# Mutating a minibinder against adenine phosphoribosyltransferase

The surface this binder covered on adenine phosphoribosyltransferase from Salipiger marinus was made of two helical stretches, the loops that follow them and the start of a strand. It mixed acidic and basic side chains with small nonpolar patches. The binder, 87 residues long, lay against it with its second and third helices.

Target sequence: MLALCADPAAFRHTVERLAHCATGPVSRILSPGPEGVILGAAVAYHLRIGLVALPRSPKGPLLDDEALQPGEVLLYIDAHLASGETAEAALHLAERQGADLRTAAFLNEAPARAGRRRLEALGIRVHVLG

Starting binder: SKKELDKLQKELSKEYEKELEKTRKKLLREAKERGLTDEEIEEQIEIARNYGKRKLKVYKEMGDPKYMRKTFLKNGKEVIEELEALQ

The two are predicted to dock like this:
């Protein structure tokens, strides 16, 4: 990931590809950090919308009260898809605030960890670039 | 009430599945011009089916029939529109 972000052309291309993963309007980017936040911030800027970051804690990702508003449609962005547990937790946190997470995009995945299958069973459309 | 929410879940599920099947048939007819395989279309339809089934369960557990109807009709319609935009 560090080498990708340092190359201006590769970084722009990657951000554009991630942004195009949503086929409909998106009101906010949701990303866990730190790698997800780097990508998510660039995508949010490209789309002229905002980012909500999910800081980590010993009990999983956290979301401040009122970080999202009812009716928002989210694009979830992270660098790597393994088990999908972080994205699943993010889905639950978003739902508690009335926001809808139905698309997730990643740079790469570990297919043996079955994260794609987990998220698709939850009704999340999954895009993996690499 | 629980009975009211169960009835609403069945009603909304039936309506959503009807729209989903209509969309599935349309996408399969237009597969070539969209550049999609039948398998890709069926995968996207199944993800949308999982979405609807799960969201209705979530909204039912929240216990507010007016919120359940309003929110599911809005979000479900958007999912159908996203399917219709696939290429």
């Amino acid at each position: 990931m560090l080498a990708l972000c340092a190359d201006p052309a590769a970084f722009r291309h990657t951000v554009e590809r991630l942004a195009h993963c949503a086929t409909g309007p998106v009101s906010r980017i949701l990303s866990p950090g730190p790698e997800g936040v780097i990508l998510g911030a660039a995508v949010a800027y490209h789309l002229r919308i905002g980012l909500v970051a999910l800081p980590r804690s010993p009990k999983g990702p956290l979301l401040d009260d009122e970080a999202l508003q009812p009716g928002e449609v989210l694009l979830y962005i992270d660098a790597h898809l393994a088990s999908g547990e972080t994205a699943e937790a993010a889905l639950h946190l978003a739902e508690r605030q009335g926001a809808d997470l139905r698309t997730a995009a990643f740079l790469n995945e570990a297919p043996a960890r079955a994260g794609r299958r987990r998220l698709e069973a939850l009704g999340i459309r999954v895009h993996v670039l690499g | 009430s629980k009975k009211e929410l169960d009835k609403l879940q069945k009603e909304l599920s039936k309506e959503y599945e009807k729209e989903l099947e209509k969309t599935r048939k349309k996408l399969l007819r237009e597969a070539k011009e969209r550049g999609l395989t039948d398998e890709e279309i069926e995968e996207q339809i199944e993800i949308a089916r999982n979405y609807g089934k799960r969201k209705l369960k979530v909204y039912k557990e929240m216990g507010d029939p007016k919120y359940m109807r309003k929110t599911f009709l809005k979000n479900g319609k958007e999912v159908i529109e996203e399917l219709e935009a696939l290429q």

All structures and outcomes here were predicted by a model, and none was tested in the lab. A script chose the mutations, and each candidate was compared with the template, the best design up to that point. Mutated residues always belong to the binder.

## Glutamate in place of Lys3, leucine in place of Val58

Lys3, on the first helix, had no steady contact with the target, while Val58, on the second, packed against the target's Glu95. The candidate was superior by the score and became the template, carrying both mutations forward.

Glu3 made no steady contact either, Leu58 still rested on Glu95, and the binder's Asn75 stopped packing on the target's Asp100. Leucine suits helices better than valine, which may have helped, but neither mutation was tried alone.

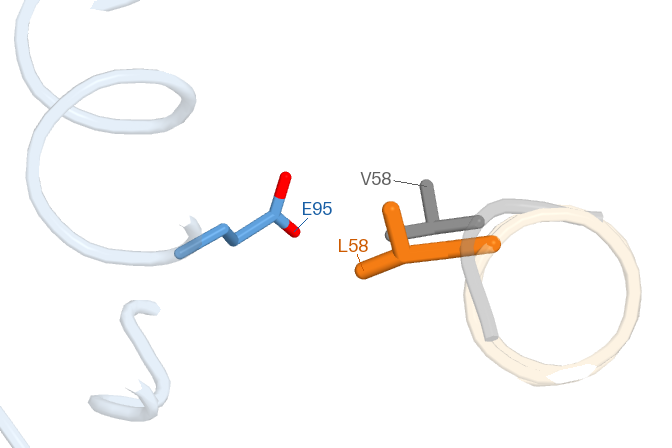
Leucine in place of Val58 beside Glu95, with the old side chain gray, the new one orange and target residues blue. Each close-up shows one of several predicted models, with close polar atoms joined by dashes; some don't hold up in repeat predictions, and the text doesn't count them.

## Serine in place of Arg54, glutamate in place of Leu83

Arg54, on the second helix, packed on the target's Leu91 and Leu122, hydrogen-bonded to His92 and formed a salt bridge with Glu95. Leu83, on the third, grazed the target's Arg125.

By the score, this pair was far inferior, and the model could not place the binder with confidence. Serine lacks arginine's reach and charge, a plausible cause, though Glu83 may have contributed.

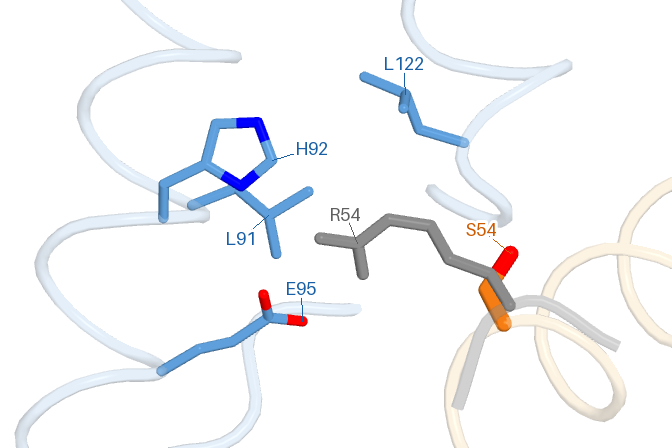
Serine in place of Arg54, laid onto the earlier pose near Leu91, His92, Glu95 and Leu122.

## Methionine in place of Asn50, serine in place of Tyr51

On the second helix, Asn50 hydrogen-bonded to the backbone of the target's Glu120 and packed on Ala121. Tyr51 hydrogen-bonded to the target's Asp100 and lay against Asp100, Arg102 and Gly123.

The result was far inferior, with no reliable pose. Methionine cannot replace the amide's hydrogen bond and serine cannot cover what a ring did, so either could have been responsible.

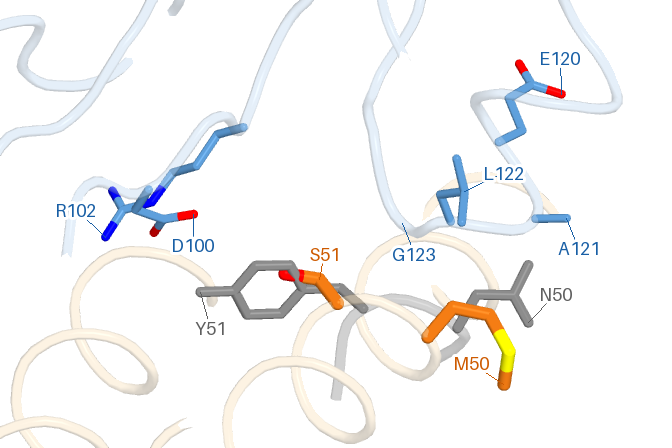
Methionine in place of Asn50 and serine in place of Tyr51, with Asp100, Arg102 and Glu120 through Gly123.

## Arginine in place of Tyr51, glutamate in place of Arg54

Tyr51 sat against the target's loops, and Arg54 paired with its Glu95. This candidate scored as far inferior, and its placement was uncertain. In the old pose, each new side chain would probably have faced a like charge on the target: Arg51 near Arg102, and Glu54 near Glu95.

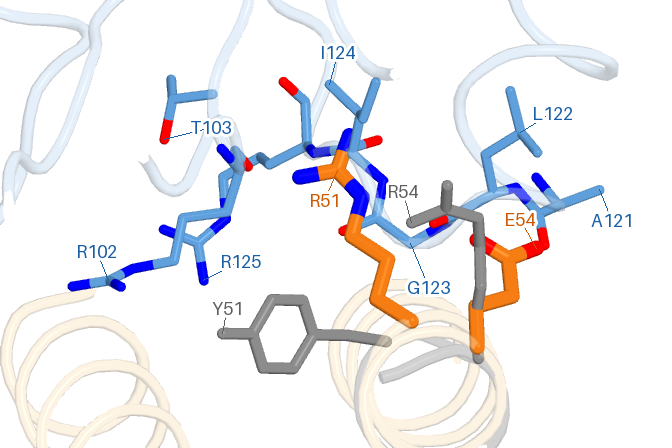
Arginine in place of Tyr51 and glutamate in place of Arg54, laid onto the earlier pose near Arg102 and Ala121 through Arg125.

## Lysine in place of Glu61

Glu61, on the second helix, had no lasting contact with the target. Reversing its charge proved superior by the score, and Lys61 joined the template.

The lysine made no steady contact either, so contacts did not explain the gain. A longer-range electrostatic effect was one possibility.

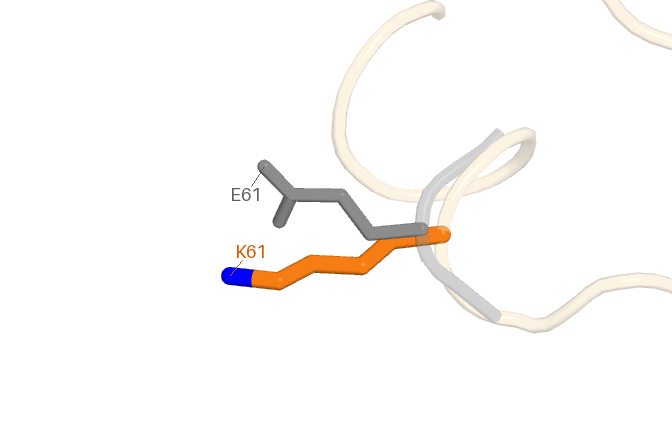
Lysine in place of Glu61, with no target residue close enough to draw.

## Asparagine in place of Arg54

Arg54 spanned the target's Leu91, His92, Glu95 and Leu122. Changing it alone left the candidate far inferior by the score.

Asn54 hydrogen-bonded to the backbone of the target's Ala121 and Leu122, but lost the packing, the bond to His92 and the salt bridge. Like the serine and glutamate results, this suggested a need for length and positive charge.

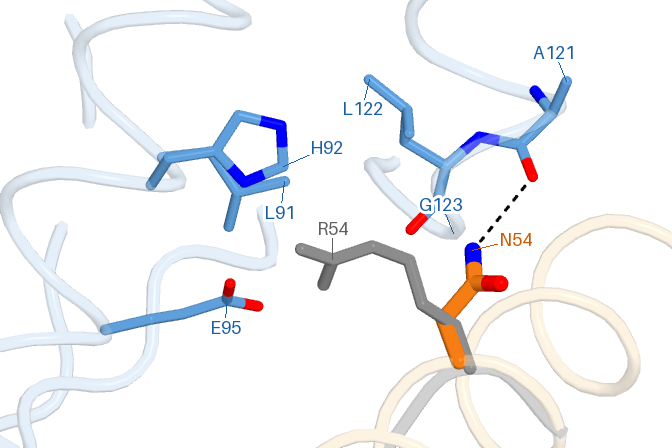
Asparagine in place of Arg54, with Leu91, His92, Glu95, Ala121 and Leu122.

## Isoleucine in place of Leu83

Leu83 only brushed the target's Arg125. The score rated its isomer far inferior.

Ile83 brushed the same residue. Around the target's Arg102, the binder's Tyr51 lost its packing, while Asn75 gained a hydrogen bond and Glu78 gained packing. Branching near the backbone may have nudged the third helix, though the contacts did not clearly account for so large a drop.

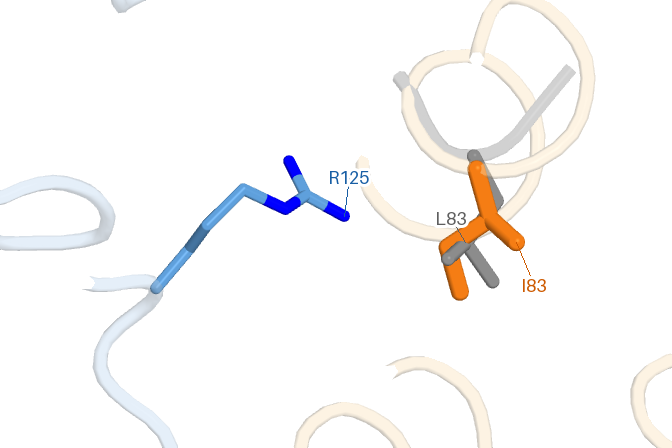
Isoleucine in place of Leu83, beside Arg125.

## Aspartate in place of Tyr67, glycine in place of Glu78

Tyr67 lightly touched the target's Gly98, and Glu78, on the third helix, formed a salt bridge with its Arg102. The candidate came out about level, and the template stayed.

Asp67 had no steady contact and Gly78 hardly reached Arg102. The binder's Lys74 gained a hydrogen bond to the backbone of the target's Gly71, and its Glu82 packed on Arg102, perhaps offsetting the lost bridge.

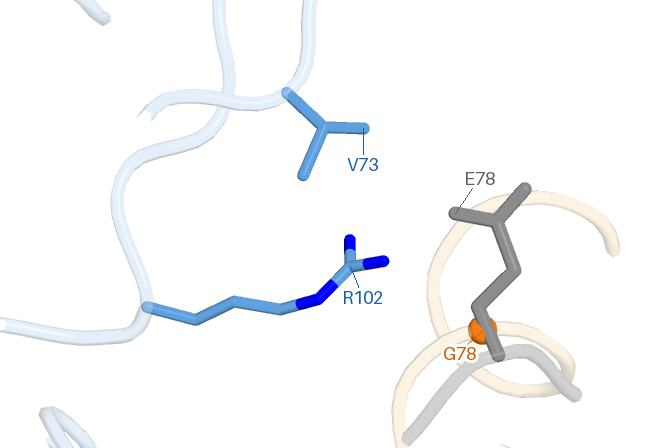
Glycine in place of Glu78, with Val73 and Arg102.

## Tyrosine in place of Glu82

Glu82, a turn further along the third helix, also formed a salt bridge with the target's Arg102. This mutation was far inferior by the score.

Tyr82 packed on the target's Thr23 and Arg125 instead. The binder's Asn75 and Glu78 gained contacts with Arg102, but its Lys74 also came close to that like charge. The new packing apparently could not replace the charge pair.

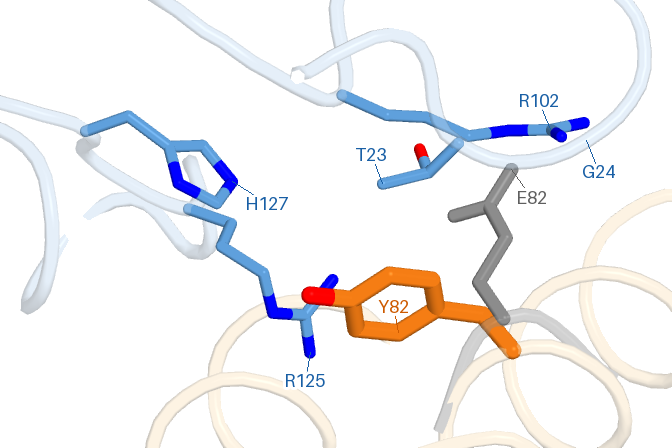
Tyrosine in place of Glu82, with Thr23, Gly24, Arg102 and Arg125.

## Asparagine in place of Tyr51, aspartate in place of Glu82

Both old residues met the target's Arg102, one by packing and one by charge. Together the mutations gave a far inferior score.

The binder adopted a different pose. Asn51 hydrogen-bonded to the backbone of the target's Ala121 and packed on Leu122, while Asp82 paired with Arg125. The shorter side chains may have been unable to hold the original arrangement.

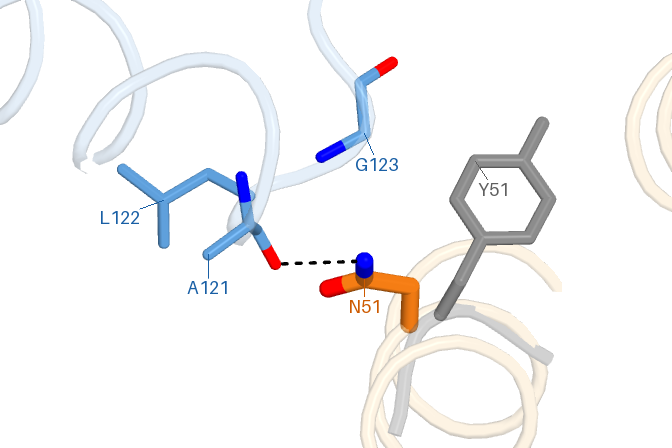
Asparagine in place of Tyr51, with the old binder laid onto the new pose near Ala121, Leu122 and Gly123.

## Lysine in place of Ile47

Ile47, on the second helix, packed against the target's Glu120, Gly123 and Ile124. The lysine candidate was far inferior, and no dependable pose emerged. Glycine leaves the target's backbone exposed, and a compact nonpolar group probably covered it better than a long, charged one.

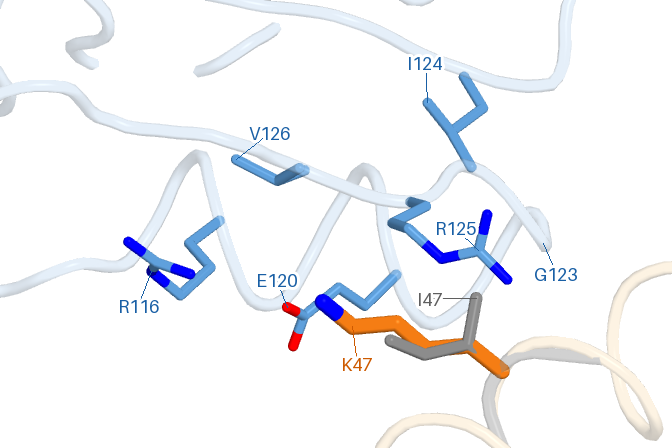
Lysine in place of Ile47, laid onto the earlier pose near Glu120, Gly123 and Ile124.

## Arginine in place of Glu43, asparagine in place of Glu81

Neither glutamate steadily touched the target. The score was essentially unchanged, so neither mutation was kept.

Arg43 formed a salt bridge with the target's Glu120 but also approached its Arg116, and the two effects may have cancelled. Asn81 made no steady contact, while the binder's Glu78 and Glu82 gained packing on the target's Pro25 and Gly24, respectively.

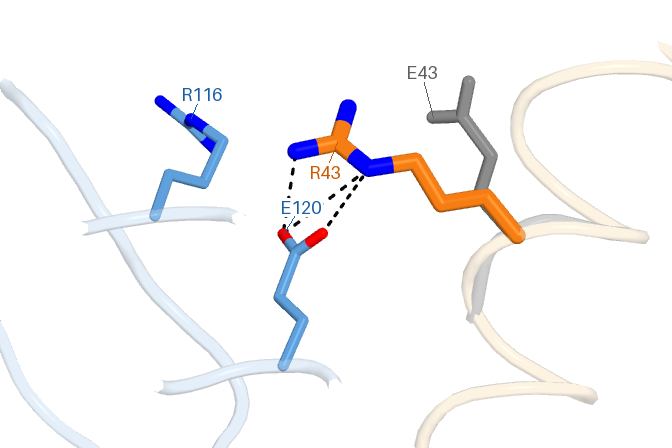
Arginine in place of Glu43, with Arg116 and Glu120.

## Methionine in place of Ile47, lysine in place of Glu82

Ile47 covered the patch around the target's Gly123, and Glu82 paired with its Arg102. Judged by the score, the candidate was far inferior, and its pose was unresolved. Methionine is more flexible than isoleucine, and lysine would repel Arg102, but their effects could not be separated.

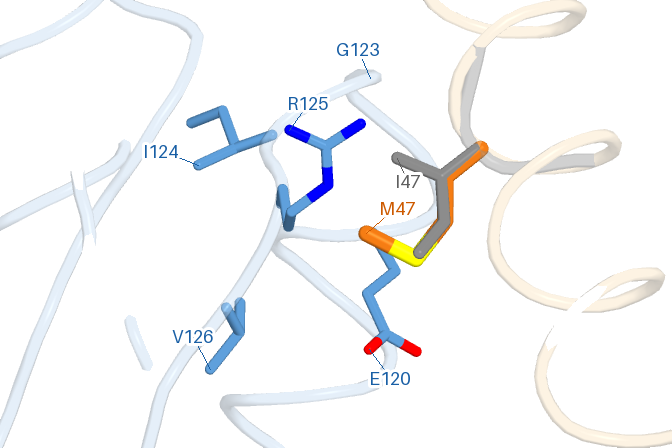
Methionine in place of Ile47, laid onto the earlier pose near Glu120, Gly123 and Ile124.

## Aspartate in place of Glu42, alanine in place of Glu78

Glu42 had no steady target contact, whereas Glu78 bridged to the target's Arg102. This candidate roughly tied with the template and was set aside.

Asp42 stayed out of contact and Ala78 scarcely met Arg102. The binder's Arg54 traded its hydrogen bond to the target's His92 for one to the Leu122 backbone. As with glycine, the bridge from position 78 appeared dispensable.

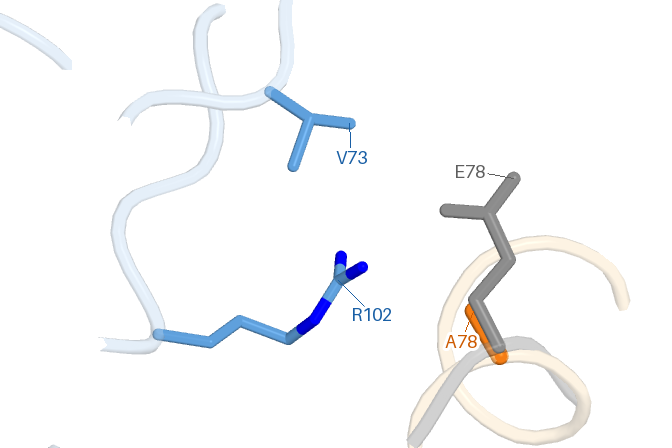
Alanine in place of Glu78, with Val73 and Arg102.

## Arginine in place of Glu15, isoleucine in place of Leu58

Glu15, on the first helix, made no steady contact, and Leu58 rested on the target's Glu95. The outcome was far inferior by the score.

Arg15 stayed off the interface and Ile58 still met Glu95, but the pose shifted. The binder's Gln44 lost its hydrogen bond to the target's Arg125. Its Arg54 gave up the His92 bond and Leu122 packing for Glu95 packing and backbone bonds to Leu101 and Leu122. Isoleucine branches like the original valine and may have fitted less well, though Arg15 could also have mattered.

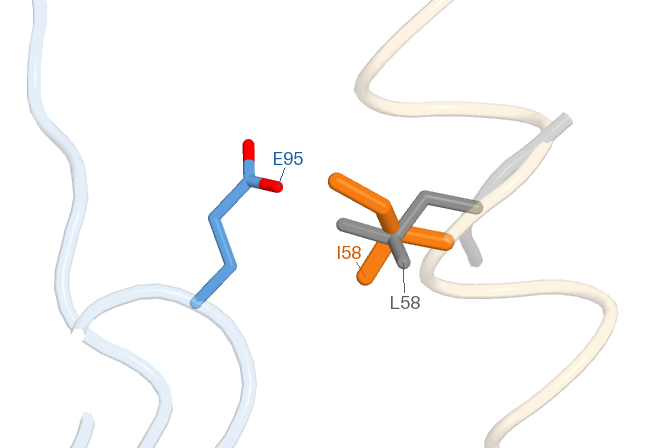
Isoleucine in place of Leu58, beside Glu95.

## Glutamate in place of Gln44, lysine in place of Glu82

Gln44, on the second helix, hydrogen-bonded to and packed on the target's Arg125, while Glu82 paired with its Arg102. The score marked this combination as far inferior.

Glu44 made a salt bridge with Arg125, and Lys82 packed on the target's Thr23. Arg102 gained contacts with the binder's Asn75 and Glu78 but lost Tyr51's packing. Given the tyrosine result at position 82, losing that acid was the likelier cause.

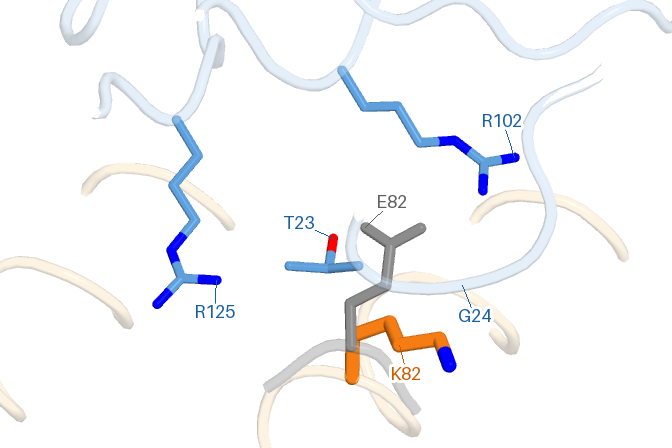
Lysine in place of Glu82, with Thr23, Gly24, Arg102 and Arg125.

## Aspartate in place of Asn50, isoleucine in place of Asn75

Asn50 bonded to the backbone of the target's Glu120, and Asn75, on the third helix, skimmed its Asp100 and Arg102. The candidate was far inferior and could not be positioned reliably. Aspartate, like methionine, cannot donate a side-chain hydrogen bond to a backbone carbonyl, a possible explanation, although Ile75 was not ruled out.

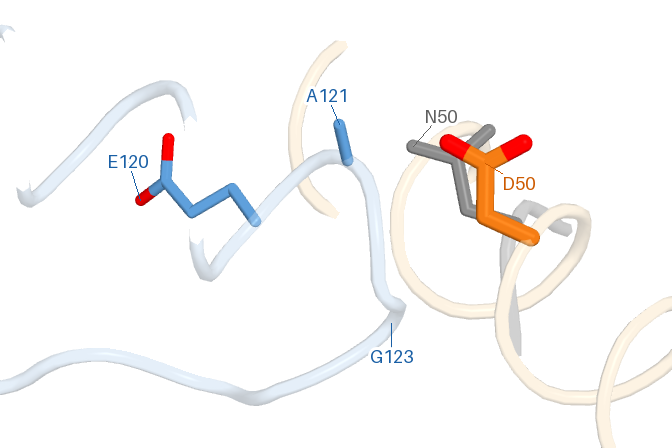
Aspartate in place of Asn50, with Glu120, Ala121 and Gly123.

## Histidine in place of Gln44, tyrosine in place of Ile47

Gln44 held the target's Arg125, and Ile47 lay beside it on Glu120, Gly123 and Ile124. With both replaced, the score was far inferior and the pose uncertain. Either ring may have fitted poorly against this closely covered stretch.

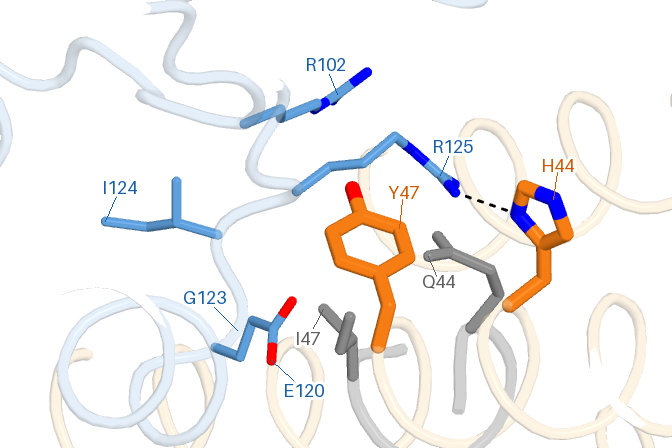
Histidine in place of Gln44 and tyrosine in place of Ile47, laid onto the earlier pose near Glu120, Gly123, Ile124 and Arg125.

## The final template

The best design carried glutamate in place of Lys3, leucine in place of Val58 and lysine in place of Glu61. It was far superior to the start by the score, with a confidently predicted interface.

Final binder: SKEELDKLQKELSKEYEKELEKTRKKLLREAKERGLTDEEIEEQIEIARNYGKRKLKLYKKMGDPKYMRKTFLKNGKEVIEELEALQ

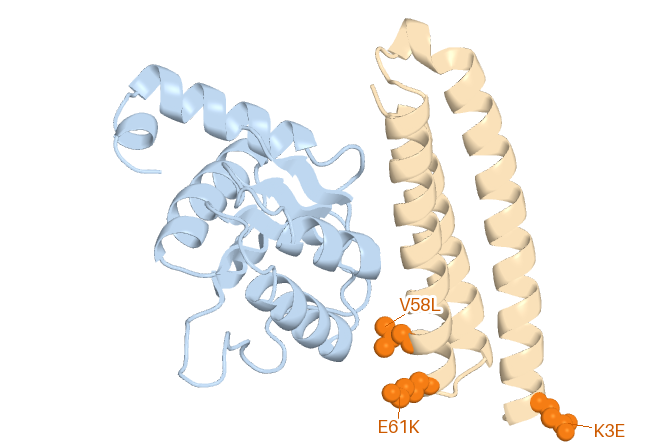
The final complex, with the target pale blue, the binder pale orange and the mutated side chains as orange spheres.

## What this target wants from a binder

The predictions favored an interface carried by the binder's second helix and supported by its third. The clearest preferences, each backed by a single mutation, were a long, positive arginine at 54 for the target's His92 and Glu95, a nonpolar isoleucine at 47 over its Gly123, and glutamate at 82 facing its Arg102. Leucine at 83 and lysine at 61 were also preferred, for less obvious reasons.

Paired mutations pointed more tentatively to tyrosine at 51, amides at 44 and 50, and leucine at 58. The binder's Lys55, bridging to the target's Glu95 and Asp100, and its Val79, packing on Arg102, were never varied. Position 78 tolerated small residues.

The predictions argued against shortening positions 51 and 54, putting lysine at 47, removing the acid at 82, or assuming that isoleucine can stand in for leucine. New contacts at the rim never made up for disturbing the central ones.